# Side-chain replacements in a nanobody against a HesB-like selenoprotein

The target was the HesB-like selenoprotein from Filifactor.

Target sequence: MIRFSHSYVFIQSQGGNNMSIRMNKEAADALKELLTSKGIEATDIRVFVAGFSCSGPQFNLAIDPAKEGDYSVEIDGFTLRAEQKLIDEFGGFEIKHFSDGTNSGIYIEPDIKPQSSCSSCGGGCH

Starting nanobody, numbered sequentially along the chain: QVQLQESGGGLVQTGGSLRLSCKASGRTYRFDAMAWSRQAPGKQREFVASIRTSDGSTYYSGSVKGRFTVSRDNAKETVYLQMNDLKPEDSAVYYCAAVINLGSPSSGPSIAYWGRGTQVTVSS

Computed backbone of the complex, before any changes:
Amino acid sequence: MIRFSHSYVFIQSQGGNNMSIRMNKEAADALKELLTSKGIEATDIRVFVAGFSCSGPQFNLAIDPAKEGDYSVEIDGFTLRAEQKLIDEFGGFEIKHFSDGTNSGIYIEPDIKPQSSCSSCGGGCH
Amino acid sequence: QVQLQESGGGLVQTGGSLRLSCKASGRTYRFDAMAWSRQAPGKQREFVASIRTSDGSTYYSGSVKGRFTVSRDNAKETVYLQMNDLKPEDSAVYYCAAVINLGSPSSGPSIAYWGRGTQVTVSS
């Protein structure tokens, strides 16, 4: 009937503003392949803070359902989410596949990078 | 489809013990680590303990170190969390996770796949 609230919400999440979570095609393909190889069929992916080091916060992914107040965006068959509070603090996130002669994998970078100024904080950051 | 099934939760008095189990089924693929997290009502999910697949190394949050022990039985594809000296603040839904490295094993990010959870309630 007239209850299009759910469709409504989905449409609005794809609005014309710049996306706060972005993922390049290479990362999307690598993530799909990795999850499939482990027998996991999931499209709901959350960016979250997993811990802290002297280099700043560590960001990880989780397969996790929607929560109230999440930012969400659909990219390449995934629904990527983060708490809006996290988006506000770090500006947004970029999920990239990265490969050079030494490192290869999927990496997550915040748009607002924390200042890593405390070399004396090593004992306190641990 | 991989499935993680937690069990062993329940009601226990302060000072008591419980052992949680997490059985992985549906695939025999080797995950990079298995972990336990917990979530109390109104709080964010927090890390509890993990065990790395490659060498069996264990890691604990400060709030549980010395009281909880994570272990595994590879033949049964099961990870355990032995919880001793339980306190009311340990009350939460406990989740098992399979952890998969996305980048470098030592420095790269990971993705966690969560189980359904098992309730632990510690009464005073």

All complex structures, and the binding effects judged from them, were computed rather than measured.

1. The binder replacements Y29E and S110L together had a neutral predicted effect, so the starting design remained the reference. Y29 in CDR1 had rested against target K38, whereas glutamate found no lasting partner. In CDR3, L110 lost the hydrogen bonds that serine had made to target N60 and L61, and the nanobody shifted. The contacts did not explain why these losses cost so little.

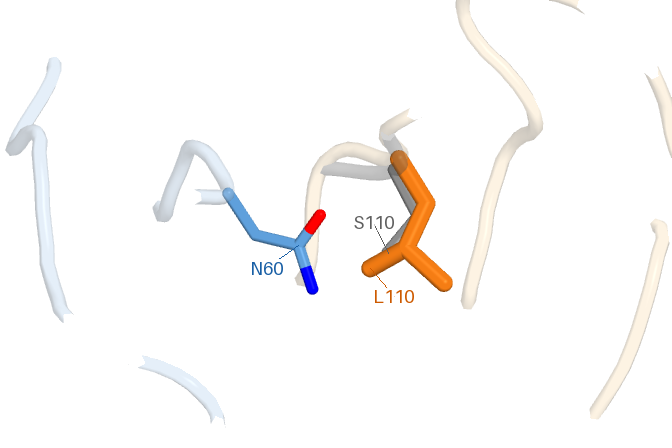
S110L beside target N60, with the old side chain gray, the new one orange and the target blue. The close-ups each come from a single predicted structure, whose polar contacts are dashed; a bond that most other predictions lack is treated as absent in the text.

2. G103S and S104G, both in CDR3, gave neither a predicted gain nor a loss and were not kept. S103 settled against target Y107, which glycine had only grazed, while G104 gave up faint contacts with target N103 and Y107.

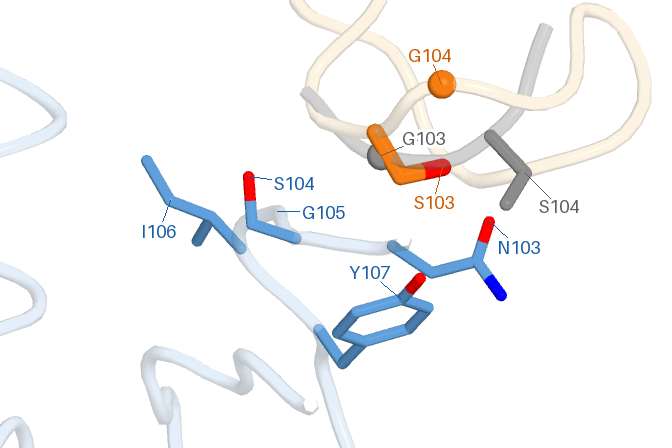
G103S and S104G with target residues N103 to Y107.

3. The CDR3 pair L102F and S107G was strongly disfavored by the calculation. No reliable complex was obtained. In the reference, L102 lay against target L61 and I106 and shared a backbone hydrogen bond with I106, whereas binder S107 had no stable contact. The aromatic ring may have disturbed this backbone pairing, although glycine could also have loosened the loop.

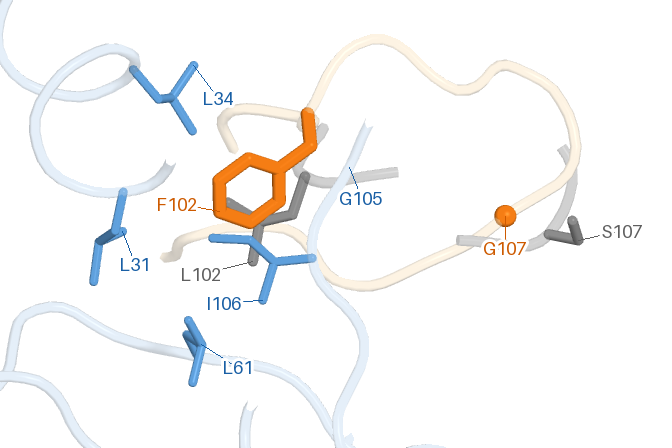
L102F and S107G with target L31, L34, L61 and I106.

4. R30W with L102T produced a large predicted loss. W30 preserved the backbone hydrogen bond to target K38. T102 still touched target I106 but lost the hydrogen bond to it and the packing against target L61. Threonine, shorter and more polar than leucine, probably filled this hydrophobic site poorly, though its effect was not isolated.

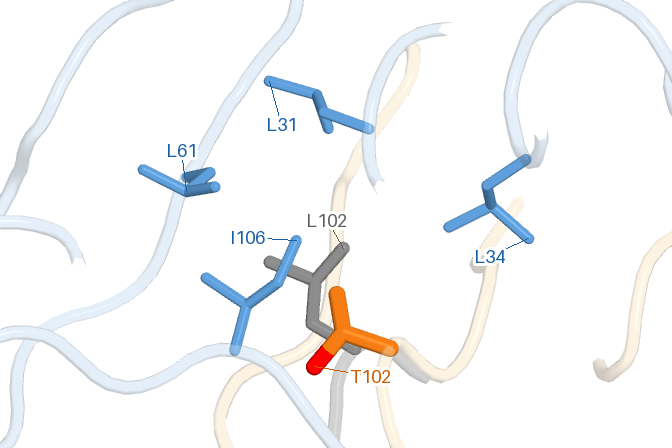
L102T with target L31, L34, L61 and I106.

5. With R27S, I100T, S107G and S110T, the modelled interface deteriorated sharply. The nanobody could not be placed with confidence. Previously, R27 had touched target G39, I100 had lain against L34 and K38 of the target helix, and S110 had bonded to target N60 and L61. With all three altered at once, no single cause could be assigned.

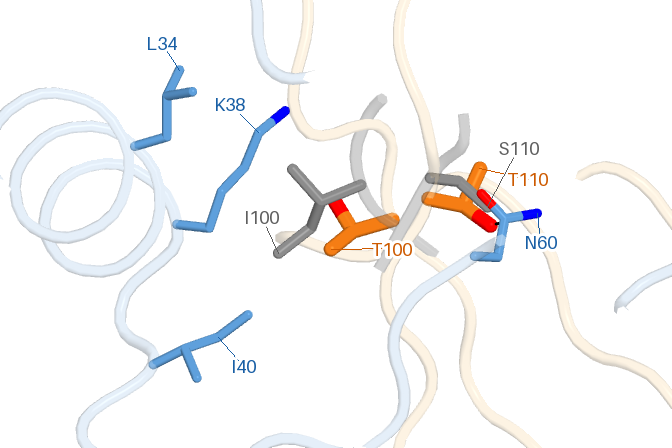
S110T and I100T with target L34, K38, I40 and N60.

6. The predicted effect of G108L and I111E was strongly negative. No dependable binding mode emerged. Binder G108 had merely brushed target Y107, but I111 had nestled among target I45, L61, A62 and I63. Burying a carboxylate among nonpolar residues is costly and was the likelier cause, although losing glycine may also have strained the loop.

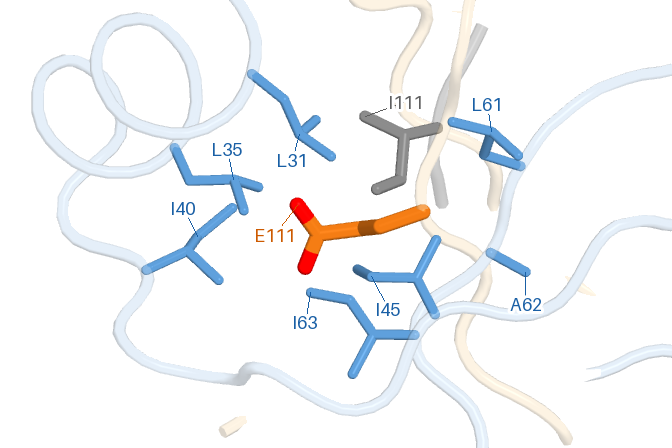
I111E with target I45, L61, A62, I63 and their neighbors.

7. Combining G103S with S110K gave a predicted gain, and this variant became the reference. S103 again met target Y107, and binder P105 now rested on target N103. K110 gave up the serine side-chain bond to target N60 but preserved the backbone bonds to N60 and L61, suggesting that the hydroxyl was dispensable. G103S had already appeared in a neutral variant, so the benefit may have depended on lysine or on the combination.

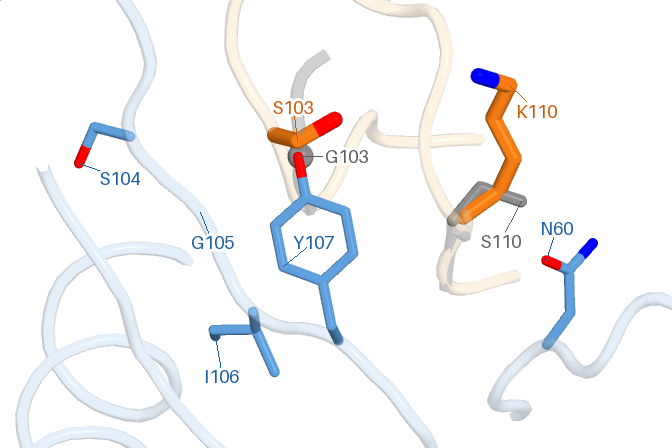
S110K and G103S with target N60 and S104 to Y107.

8. R30L and P105N brought a large predicted loss against the new reference. L30 lacked the backbone bond to target K38, and N105 only skimmed target N103. The nanobody moved, separating its I100 from target L34 and its L102 from target L61. New contacts, including binder W114 with target F48, apparently did not compensate. Why this pair caused the movement was unclear.

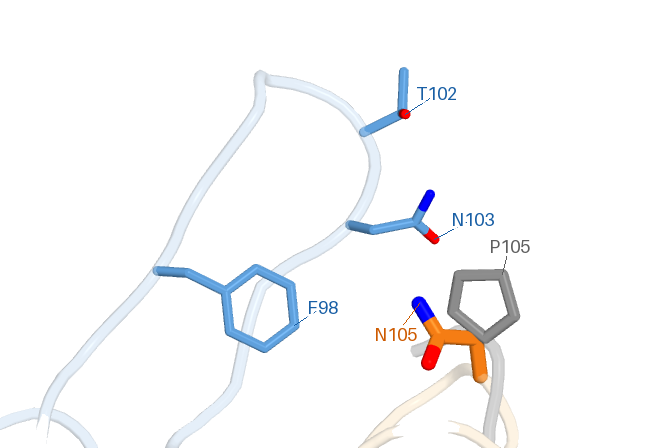
P105N with target F98, T102 and N103.

9. The calculation strongly disfavored the combination of Y29E, L102F and Y113S. It yielded no trustworthy complex. Y29 had covered target K38 and G39, Y113 had covered target I40 and I63, and L102 had engaged target L61 and I106. Removing two aromatic surfaces while reshaping the leucine contact plausibly disrupted too much packing.

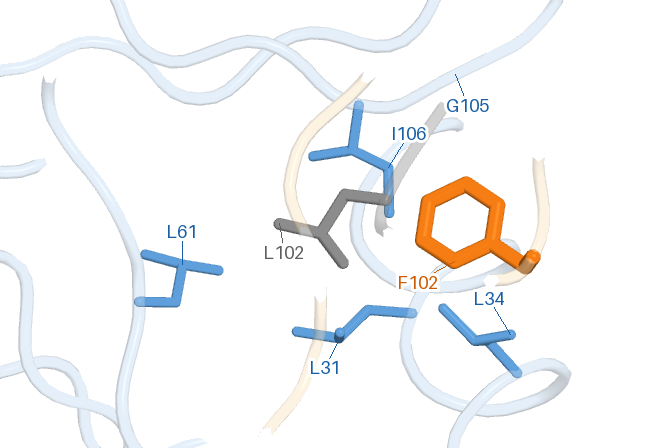
L102F, laid onto the reference pose, with target L31, L34, L61 and I106.

10. With P105N, I111L and A112E, the modelled interface improved, and all three entered the reference. E112 retained alanine's backbone bonds to target L61 and I63, while its longer side chain reached target F48 and hydrogen-bonded to target N60. L111 stayed against target L61, A62 and I63, and N105 touched the target only lightly. Binder S104 gained a bond to the backbone of target S104, and framework W114 met target F48. Glutamate's added reach was a plausible contributor, but it was not tested alone.

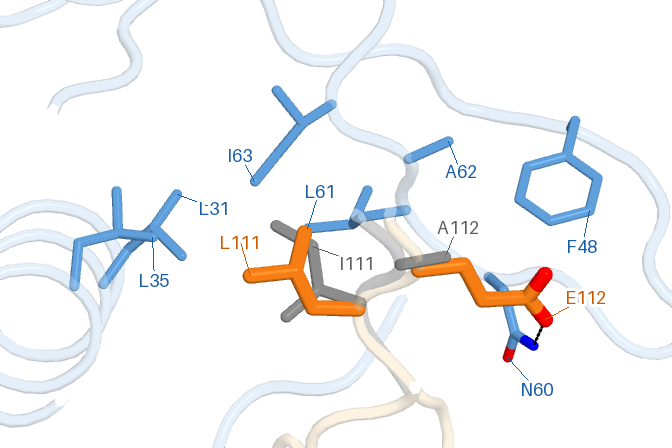
I111L and A112E with target F48 and N60 to I63.

11. R27D, Y29F, S103T and Y113W left the prediction essentially unchanged, and the reference stood. T103 lay against target G105 and Y107 as serine had, and binder position 27 remained out of contact. F29 lost target K38 and G39, whereas the larger W113 ring added target I40, changes that may have offset each other.

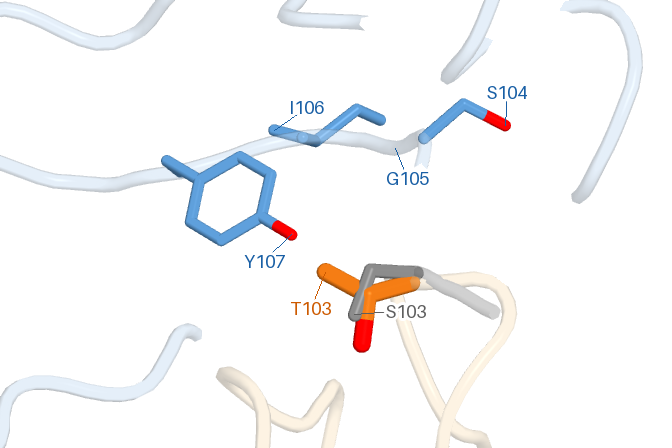
S103T with target S104 to Y107.

12. A large predicted loss followed R27P, L102K and L111I. K102 touched target L34 instead of L61 and I106, and the backbone bond to I106 disappeared. The nanobody shifted, and its S103 left target G105 and Y107. A new salt bridge between binder D32 and target K38 did not rescue it. Because position 27 made no contact and I111 had served in earlier references, the charge in the leucine site was the probable cause.

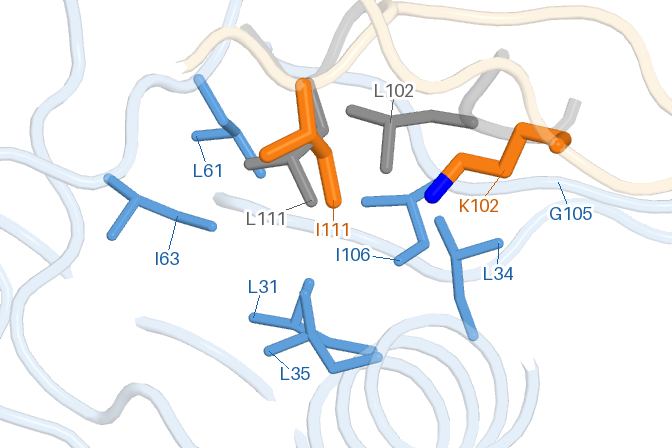
L111I and L102K with target L31, L34, L61, I63 and I106.

13. The calculation was indifferent to Y29Q, N105M and E112V, which were not carried forward. Q29 lost target K38 and G39, while M105 leaned on target N103. V112 could not hydrogen-bond to target N60, yet it preserved the contact with target F48 and the backbone bonds to L61 and I63. The carboxylate therefore appeared optional.

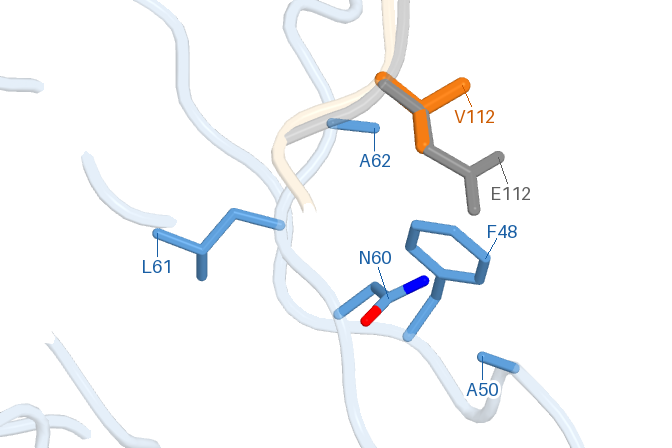
E112V with target F48, A50, N60, L61 and A62.

14. For D32N, S104G and E112P, the predicted effect was strongly negative. The complex could not be modelled reliably. Binder D32 had lacked a stable partner, and S104 had bonded to target S104. Proline has no amide hydrogen, so at position 112 it probably broke the backbone pairing with target L61 and I63, though the other replacements may have contributed.

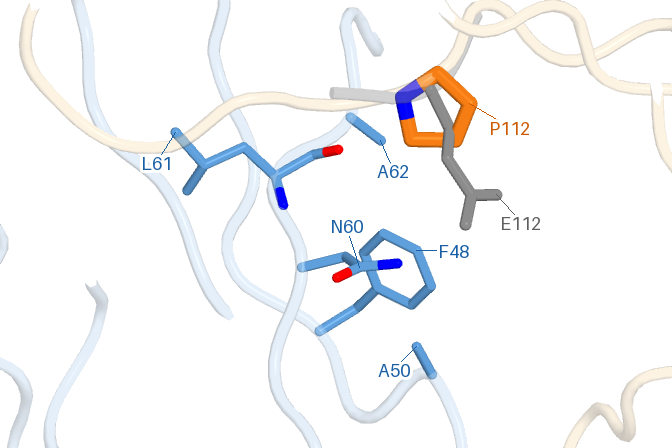
E112P, laid onto the reference pose, with target F48, N60, L61 and A62.

15. P109R and L111Y were heavily disfavored by the calculation. No convincing placement was found. P109 had rested on target Y107, and L111 on the target strand from L61 to I63. Tyrosine may have been too bulky for that aliphatic site, and arginine would have removed proline's restraint on the loop.

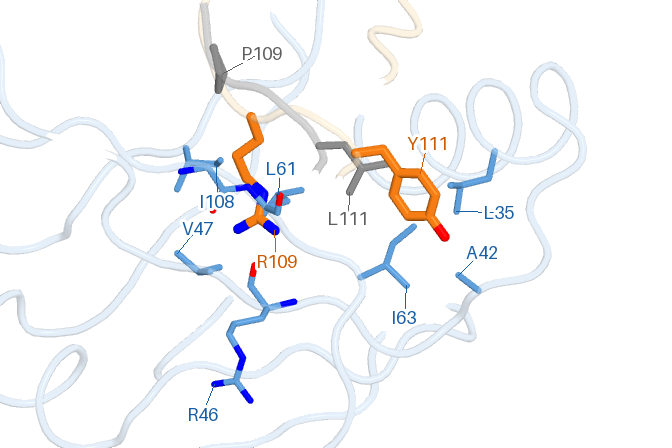
P109R and L111Y, laid onto the reference pose, with target L35, N60, L61, I63 and I108.

16. L102F with Y113H gave a predicted loss. H113 retained the contact with target I63. F102 reached target L31 and L34 as well as L61 and I106, but the backbone bond to I106 was absent. Binder S103 and S104 also lost packing and backbone bonding, respectively. The ring seemed to gain hydrophobic contact at the expense of the adjoining loop.

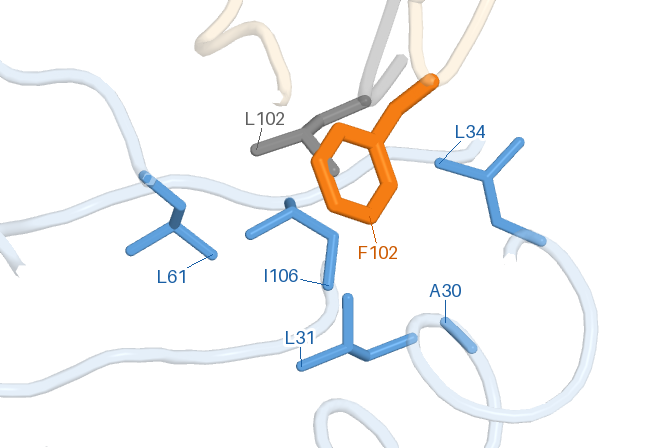
L102F with target A30, L31, L34, L61 and I106.

17. R27G and S103N made no appreciable predicted difference and were set aside. Binder position 27 again had no partner. N103 exchanged target Y107 for F98 and bonded to the backbone of target I106, apparently an even trade.

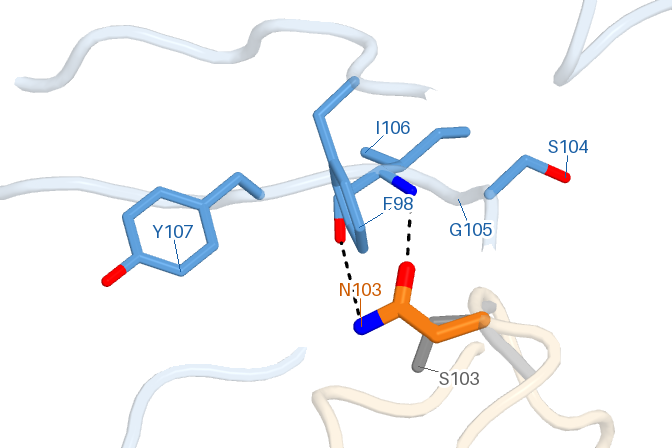
S103N with target F98 and S104 to Y107.

18. R30L, I100L, S104N and Y113R were favored by the calculation and were kept. N104 maintained the bonds to target S104, added one to the backbone of target T102 and lay against target N103. L30 packed against target K38 with its backbone bond intact, unlike in variant 8, and L100 preserved the contacts with target L34 and K38. Binder Q1 and F31 gained target I40, although R113 and L111 no longer packed against target I63. The added loop and helix contacts may have outweighed that loss, but no replacement could be credited alone.

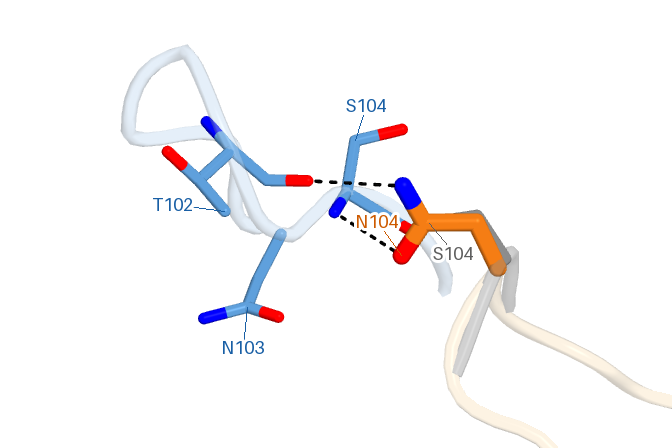
S104N with target T102, N103 and S104.

Variant 18 was the best design overall, with a large predicted gain over the start. It carried R30L, I100L, G103S, S104N, P105N, S110K, I111L, A112E and Y113R.

Final sequence: QVQLQESGGGLVQTGGSLRLSCKASGRTYLFDAMAWSRQAPGKQREFVASIRTSDGSTYYSGSVKGRFTVSRDNAKETVYLQMNDLKPEDSAVYYCAAVLNLSNNSSGPKLERWGRGTQVTVSS

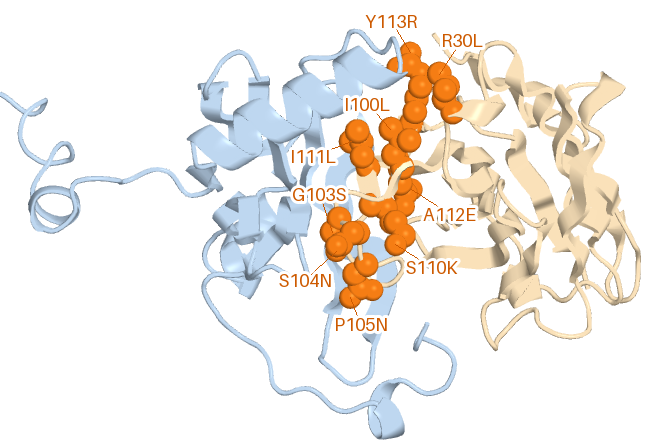
The final complex, with the target pale blue, the binder pale orange and the side chains that differ from the start as orange spheres.

The predictions favored a binder whose CDR3 paired its backbone with two target segments: binder positions 110 and 112 with target N60 to I63, and binder positions 102 and 104 with target I106 and S104. Aliphatic side chains supplied the hydrophobic core, with leucine at 102 and leucine or isoleucine at 100 and 111. Around them, the favored pattern was a small polar residue at 103, asparagine at 104, lysine at 110 and a side chain at 112 that reached target F48, either glutamate or valine. Binder positions 27, 29, 105 and 113 tolerated varied chemistry.

The calculation disfavored every variant that replaced L102, whether with an aromatic, polar or charged residue, as well as those with glutamate or tyrosine at 111 or proline at 112. These replacements always came with others, so their individual effects remained inferences. Taken together, the predictions favored adding side-chain contacts while keeping the backbone pairing intact.